# Shaping a minibinder against Prevotella pallens lysozyme

The target is lysozyme from Prevotella pallens, possibly a single domain of it.

Target sequence: MKNLLKTILCQRNNGITKQEANDLFISDLSVTEEGLRRRVKVPLFQCEFDALVSLLYNAGVDLKAPNLFTHLKNKEYQAAAEEFKDIINRGTASEKGLRNRRLKEVDIFNNSNYINN

Starting minibinder: MDIFDIFAALFDDGEKKKAKKIFKDAFKKAAKSDKKSKKKNKLKSKREPVDKNREANPIGKLQILYLILQD

This is the structural model for those sequences.
């Protein structure tokens, strides 16, 4: 999956400024944050919110994951975290990379561990 | 934590290696300002409503950017 940030980096030789690249990233992230705010109405720790933003940014603001969002609606936070692990595009070339990414996102959600080297 | 500094580093020649260093330094600064480690966030924070103004923490935005660059 290509994202807006990589497109911005490729376009830097076309005259886009550092400030414009920063603004595009923040604007694109803001779309995801707004979509998440519409879909989740239960209280969240900041780390849980941030992990969900990361997930939806990568998987799409329109991610279908009904079990995930049902668990959130019911305030079943640990079960919601486990649902991240299934959003890996099983059977595709992306599966291994997405599995690793989802585990990092689960660590943010469960433990507020923002960098997991 | 200013994400603009990351983009500034990326716009320099040789920016991949610089960008990784800039990220590591930014994460270290965030960790130092949060002196009481990982356990503190669970013990001292409360779940808050997701209102219309909720947005990712600056370190969360930085983490998202970091994951993007590793693709």
């Amino acid at each position: 999956m290509k994202n807006l940030l990589k497109t911005i980096l490729c376009q830097r030789n076309n005259g886009i400024t550092k400030q414009e690249a920063n603004d595009l990233f923040i604007s694109d992230l803001s779309v995801t944050e707004e979509g998440l705010r519409r879909r989740v109405k239960v209280p969240l720790f900041q780390c849980e919110f941030d992990a969900l933003v990361s997930l939806l940014y990568n998987a799409g603001v329109d991610l279908k994951a009904p079990n995930l969002f049902t668990h959130l609606k019911n305030k079943e936070y640990q079960a919601a975290a486990e649902e991240f692990k299934d959003i890996i595009n099983r059977g595709t070339a992306s599966e291994k990379g997405l599995r690793n990414r989802r585990l990092k996102e689960v660590d943010i959600f469960n433990n507020s561990n923002y960098i997991n080297n | 934590m200013d994400i603009f500094d990351i983009f500034a580093a990326l716009f320099d020649d040789g920016e991949k290696k610089k960008a990784k260093k800039i990220f590591k330094d930014a994460f270290k600064k965030a960790a130092k300002s949060d002196k009481k480690s990982k356990k503190k966030n669970k013990l001292k924070s409360k779940r808050e409503p997701v209102d219309k103004n909720r947005e990712a923490n600056p370190i969360g935005k930085l983490q998202i950017l970091y994951l993007i660059l590793q693709d």

All structures and binding outcomes here are computed predictions, with no measurements behind them.

## Helix 1 and the central loop

Design 1. Predicted effect on affinity of F4S, F11Y and A56Q: essentially none. The small S4 gives up the ring's contact with target K18, and Y11 trades much of its packing for a hydrogen bond to the backbone of target I16. In the loop, Q56 reaches target F49, D50 and V53. These gains and losses may cancel, and the starting design remains the running best.

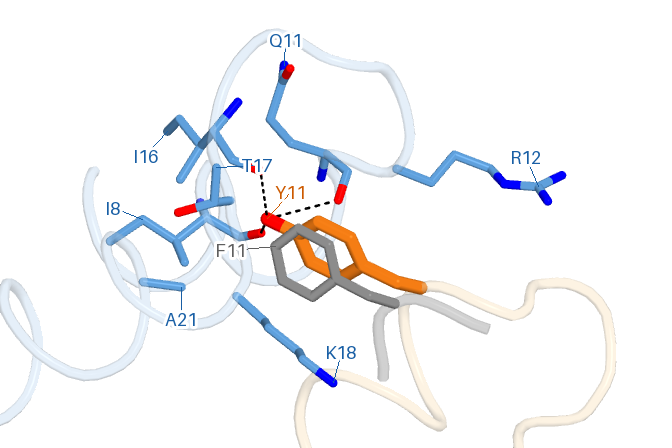
F11Y near target R12, I16, K18 and A21, with the old side chain gray, the new one orange and target residues blue. In every panel, a dashed line is a polar contact in that particular model; only those that persist from model to model count as bonds in the text.

Design 2. Predicted consequence of F4Y, P49S and R54K: preserved binding. Y4 adds a hydrogen bond to target Q19, while S49, like the proline, only grazes target P43. K54 still lies against target R37 and F49 but lacks arginine's bond to the target L44 backbone, which therefore seems dispensable. Nothing is carried forward.

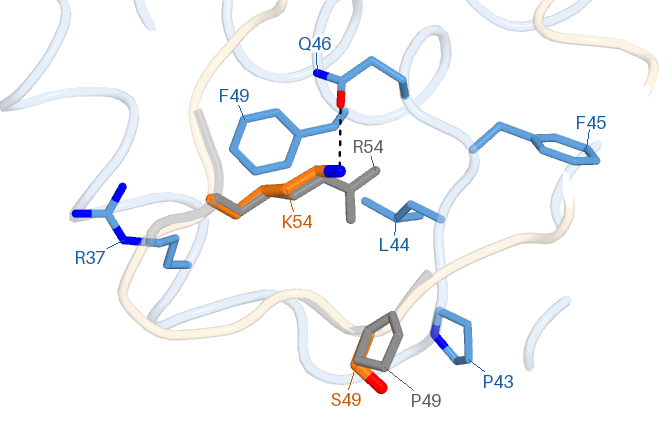
R54K and P49S with target R37, P43, L44, Q46 and F49.

Design 3. Change: F27V, R47Y and V50Y. Expected effect on the binder's hold on the target: looser. The variant cannot be placed reliably, so its contacts are unknown. In the running best, F27 touches target I115, V50 sits among target R37, L44 and F49, and R47 lies along target P43, L44, F45 and Y77 while forming a salt bridge with target E48. Tyrosine cannot supply that charge, though any of the substitutions could be responsible.

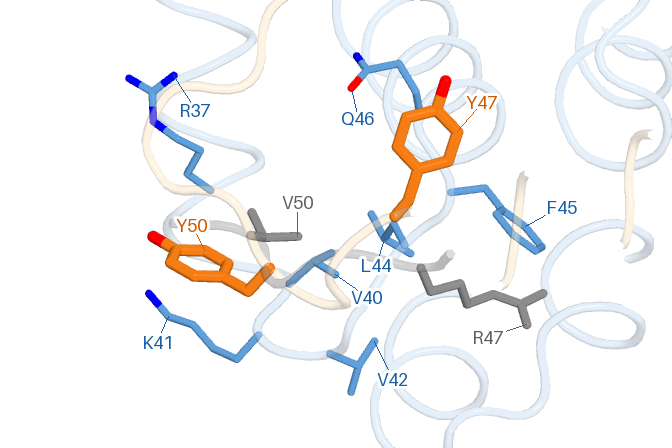
R47Y and V50Y laid onto the earlier design's pose, near target R37, V40, L44 and F45.

Design 4. In this model, F27Y, R47F and E55D appear to leave the binder far worse at binding the target. Again no dependable pose emerges. Phenylalanine offers a nonpolar surface but cannot pair with target E48, so suspicion falls on the loss of binder R47, without clearing the other substitutions.

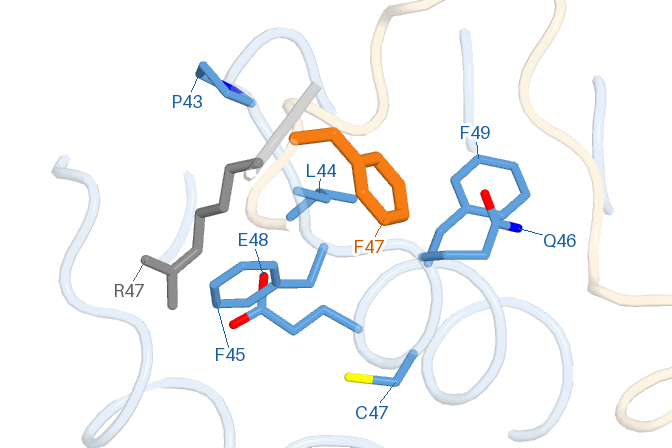
R47F laid onto the earlier design's pose, near target P43, L44, F45 and E48.

Design 5. Following F4Y and D12S, the complex shows unchanged predicted binding. Y4 rests against target K18 and Q19 as phenylalanine does, this time without a hydrogen bond. S12 merely brushes target R12, where the aspartate has no steady partner. The starting design stays the running best.

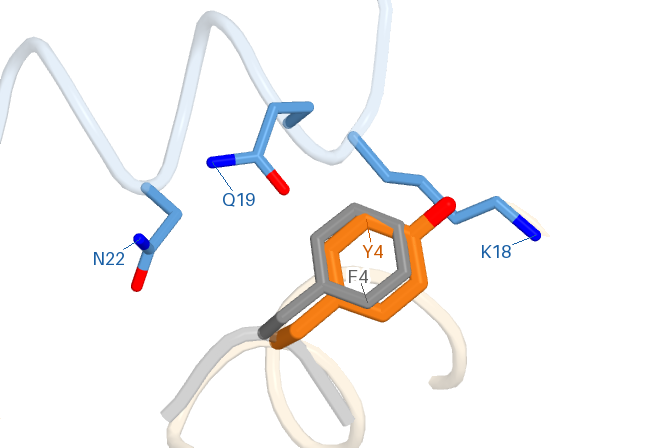
F4Y beside target K18, Q19 and N22.

## The loop and the flanking helices

Design 6. The K42S, S45L, K46M variant is expected to show binding on par with the running best. All three positions are peripheral: S42 loses a faint contact with target N110 and N111, while L45 and M46 skim target F45. Binder L43 gains backbone hydrogen bonds to target Q46 and C47, but these bring no evident benefit, and the variant is set aside.

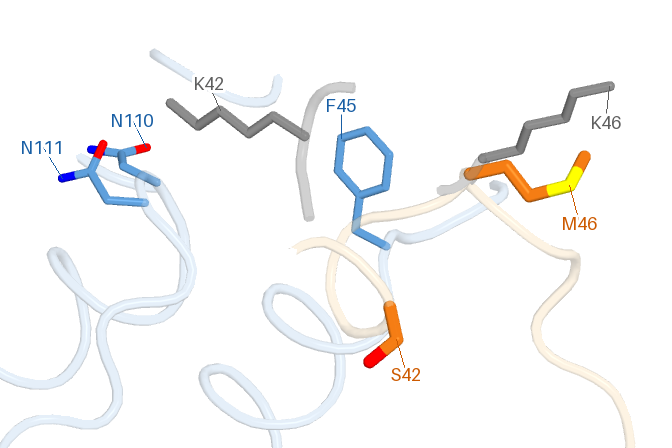
K46M and K42S with target F45, N110 and N111.

Design 7. Predicted effect on affinity of K38T, R47V and D51W: detrimental. The binding pose becomes uncertain. Binder K38 and D51 hardly meet the target in the running best, whereas R47 is closely engaged, and valine has neither its reach nor its charge. Y, F and V at this position have all accompanied a loss of pose, which suggests that the arginine is an anchor, although it is never changed alone.

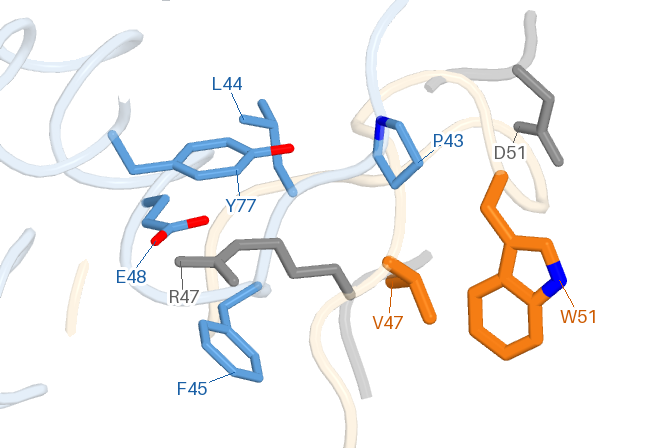
R47V and D51W laid onto the earlier design's pose, near target P43, F45, E48 and Y77.

Design 8. Predicted consequence of K46R, V50R and I68V: preserved binding. R50 leaves the valine's site by target R37, L44 and F49 and lies against target K41 instead. R46 stays peripheral, and V68 still meets target Y57. Elsewhere, binder Q63 gains hydrogen bonds to target N116 and N117 but loses contact with I108. These exchanges may balance, and none is kept.

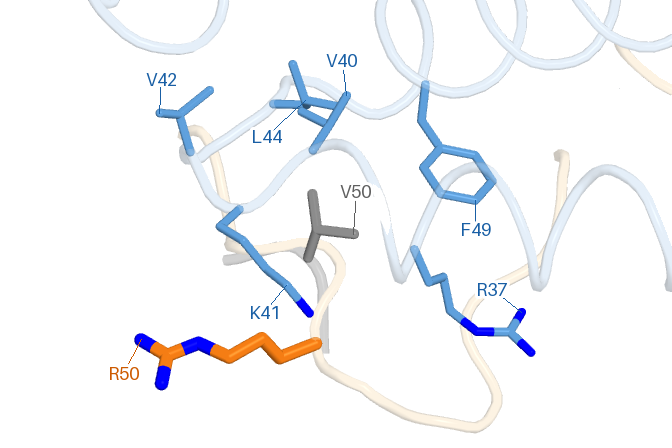
V50R among target R37, K41, L44 and F49.

Design 9. Following F4Y and F7Y, predicted binding is again about the same as for the running best. Y4 hydrogen-bonds to target Q19, and Y7 covers target A21, N22 and F25 just as phenylalanine does. Binder F11 shifts toward target L9. The partly polar surface here seems to accept either ring, and the starting design stands.

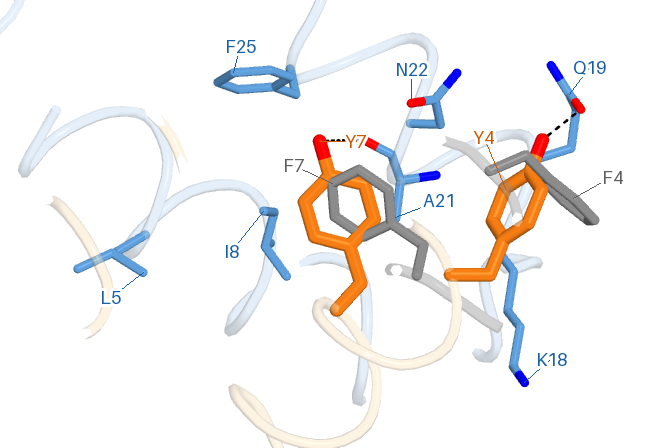
F7Y and F4Y along target K18, Q19, A21, N22 and F25.

Design 10. In this model, F27M and S45E appear to leave the binder no better or worse at binding the target. M27 keeps the contact with target I115 and also reaches Y114, so a flexible nonpolar chain can apparently replace the ring in this setting. E45 finds no steady partner. The running best is unchanged.

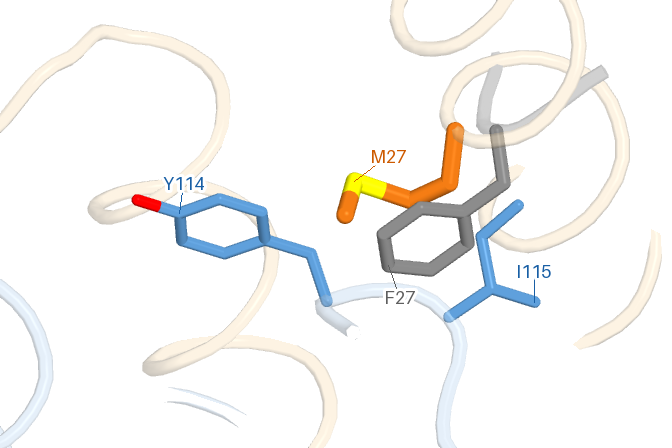
F27M beside target Y114 and I115.

## Helix 3 and its neighbours

Design 11. Following A19R and Q63K, the complex shows greatly improved predicted binding. K63 retains glutamine's contacts with target I108 and Y114, including the bond to the Y114 backbone, and adds hydrogen bonds to target N116 and N117. Lysine plausibly suits this site because its long stem can lie on nonpolar groups while its amine reaches the target's tail. Design 8 makes bonds to the same asparagines without a gain, so they may not be the whole explanation.

R19 sits near target R12, an unpromising pairing of like charges, while binder F7 and L69 gain contact with target L9. Neither substitution can be credited alone. Both are carried forward in the new running best.

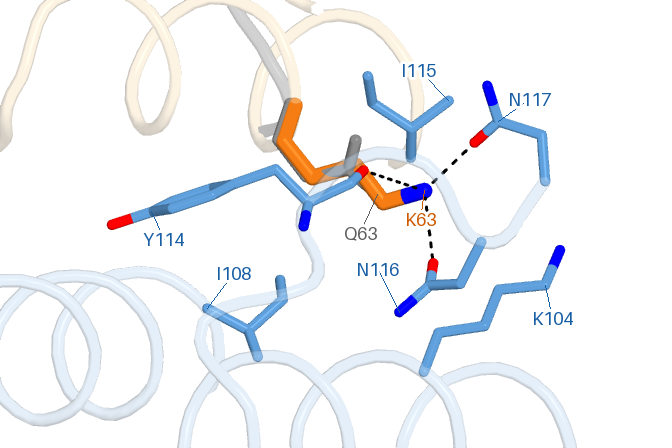
Q63K with target I108, Y114, N116 and N117.

Design 12. The K46L, E55Y, Q70W variant is predicted to show much weaker binding than the running best. Y55 replaces a like-charge approach to target E33 with ring packing, which looks favorable. L46 remains marginal, and W70 has no lasting contact. Farther away, binder F7 loses target L5 and F25, and F11 loses target K18. A disturbed helix 1 may explain the decline better than the local contacts do.

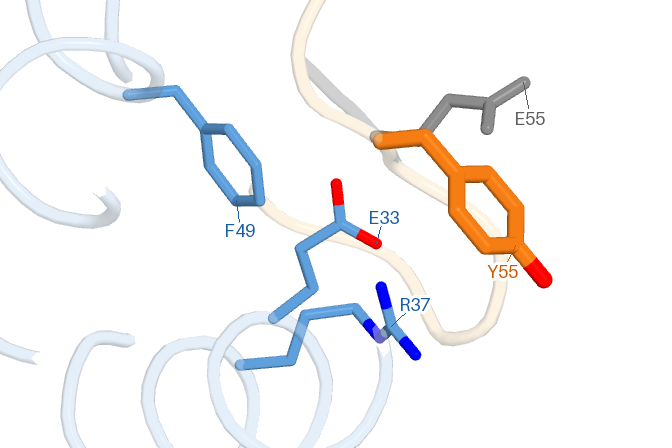
E55Y near target E33, R37 and F49.

Design 13. Predicted effect on affinity of E48V and K61F: strongly detrimental. Binder V48 preserves the backbone pairing with target L44, and F61 extends lysine's contact with target L29 to F25 and I26. However, binder F7 loses target L9, F11 loses target K18, and K52 loses its backbone bond to target R37. Extra nonpolar contact at one position may come at the expense of the fit elsewhere.

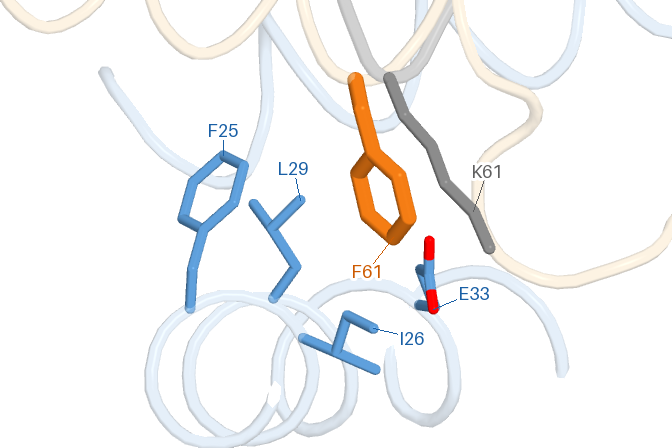
K61F against target F25, I26, L29 and E33.

Design 14. Predicted consequence of E55K and Y66M: weakened binding. A positive charge beside target E33 seems attractive, but K55 lies against it without forming a salt bridge. M66 gives up tyrosine's contact with target N117, and binder F7 and L69 both lose target L9. D, Y and K at position 55 have all appeared in poorer designs, always with other substitutions, so relieving the apparent repulsion has no demonstrated value.

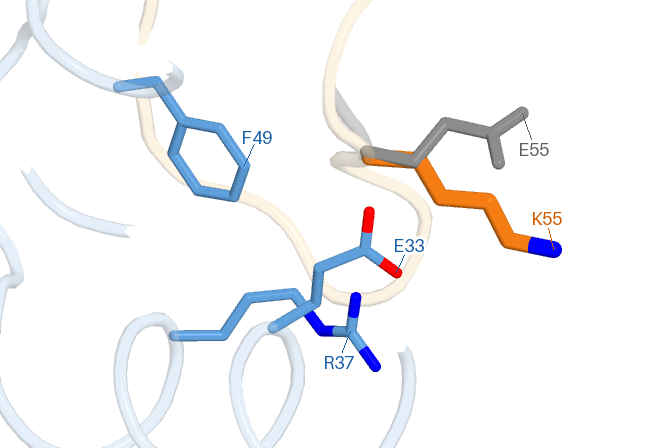
E55K near target E33, R37 and F49.

Design 15. Change: F27N and A56S. Expected effect on the binder's hold on the target: much looser. S56 adds a hydrogen bond to target E33, and N27 only grazes target Y114, I115 and N117, as F27 does in the running best. These contacts do not explain the loss. Binder F7 and L69 again leave target L9, and a polar residue at 27 might unsettle the binder's own packing. Design 11 remains the running best.

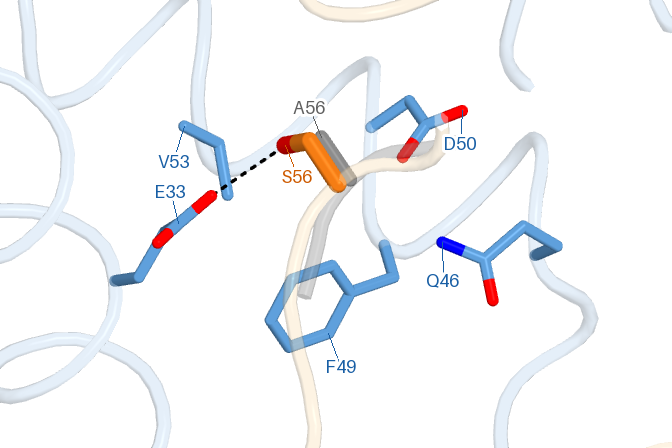
A56S with target E33, Q46, F49 and D50.

## Across the loop and helices

Design 16. In this model, R54S, N57S and L67Y appear to leave the binder better at binding the target. Binder S54 gives up arginine's hydrogen bonds to target L44 and Q46, yet keeps its backbone bond to target R37 and its contact with R37 and F49. As design 2 hints, arginine is not required here. Binder S57 adds a hydrogen bond to target D50, whose carboxylate is a natural partner for a hydroxyl. Y67 lies against target R101 as leucine does, and a ring generally suits arginine's flat charged group. The credit cannot be divided, and all three enter the new running best.

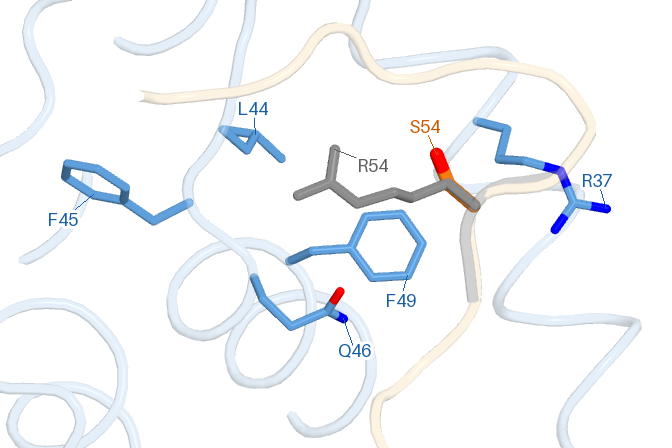
R54S among target R37, L44, Q46 and F49.

Design 17. Following F4N, V50F and K52W, the complex shows severely impaired predicted binding. N4 hydrogen-bonds to target N22 but surrenders the ring's packing against target K18 and Q19. F50 exchanges target R37 for Q46, binder S54 loses target F49, and W52 finds no partner. Serine at position 4 is tolerated in design 1, whereas both Y and F at 50 occur in poorer designs. A ring may crowd this loop, though that remains an inference.

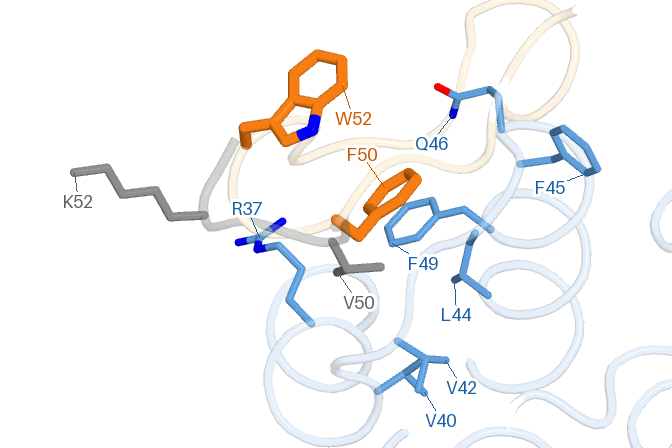
V50F and K52W near target R37, L44, Q46 and F49.

Design 18. The F27M, K46L variant is expected to show far weaker binding than the running best. In the running best, F27 rests on target I115 and N117; M27 only skims them, and binder A31 also loses I115. L46 brushes target F45 much as lysine does. Methionine is tolerated in design 10, so its effect may depend on the surrounding sequence. K46L also occurs in the much poorer design 12 and could be responsible, although its contacts suggest no reason.

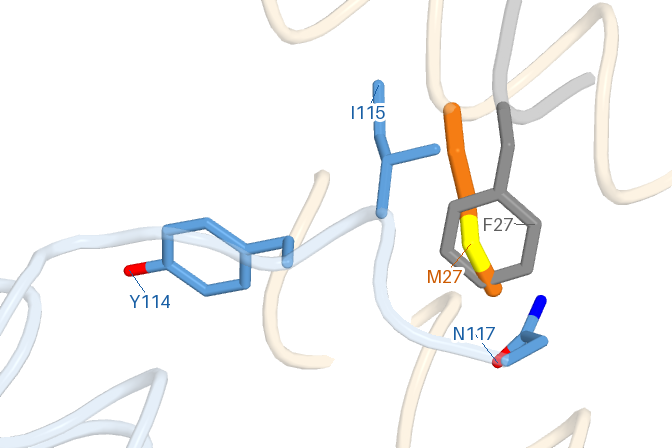
F27M beside target Y114, I115 and N117.

Design 19. Predicted effect on affinity of I68D and D71Q: detrimental. The salt bridge to target R101 moves from binder position 71 to 68. D68 still touches target Y57 but loses isoleucine's contacts with target L5, K6 and F25, and binder F27 loses its packing against the target's tail. Since valine is tolerated at 68 in design 8, this largely nonpolar site probably suits a hydrophobic side chain better than a charge.

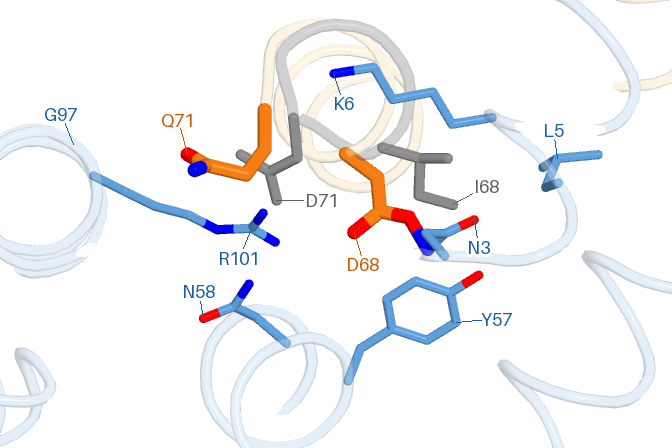
I68D and D71Q near target L5, K6, Y57 and R101.

## What the target wants from a binder

The best design overall is design 16, which carries A19R, Q63K, R54S, N57S and L67Y. It is predicted to bind far better than the starting design, with a confidently modelled interface.

Final sequence: MDIFDIFAALFDDGEKKKRKKIFKDAFKKAAKSDKKSKKKNKLKSKREPVDKNSEASPIGKLKILYYILQD

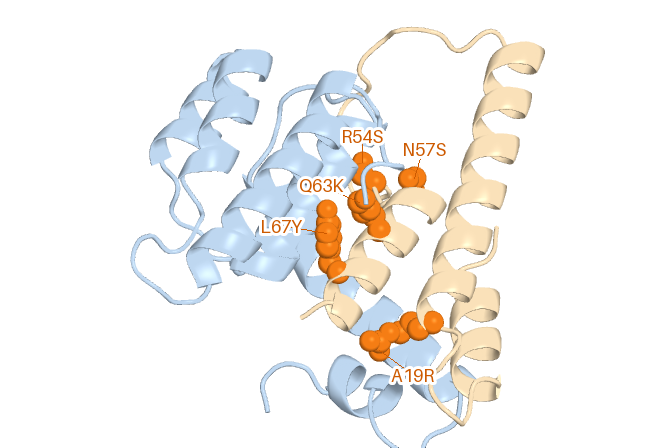
The final complex, with the target pale blue, the binder pale orange and side chains that differ from the start as orange spheres.

The predictions favor a broad nonpolar contact around target L9, F25, L29 and Y57, supplied by binder I3, F7, F11, I64, L65, I68 and L69, several of which are never varied. Binder positions 4 and 7 accept F or Y. At the target's tail, the favored combination is K63 reaching Y114, N116 and N117, with binder F27 and Y66 alongside. Binder Y67 and D71 offer target R101 a ring and a negative charge.

In the binder's loop, the predictions favor R47 paired with target E48, a compact V50, and serines at 54 and 57, with backbone hydrogen bonds to target E33, R37, L44, Q46 and D50.

They argue against replacing binder R47 or E55, placing rings at 50 or 61, and introducing asparagine at 27, leucine at 46 or aspartate at 68. Each caution rests on designs with several substitutions. An attractive new contact is best judged together with what the rest of the interface loses.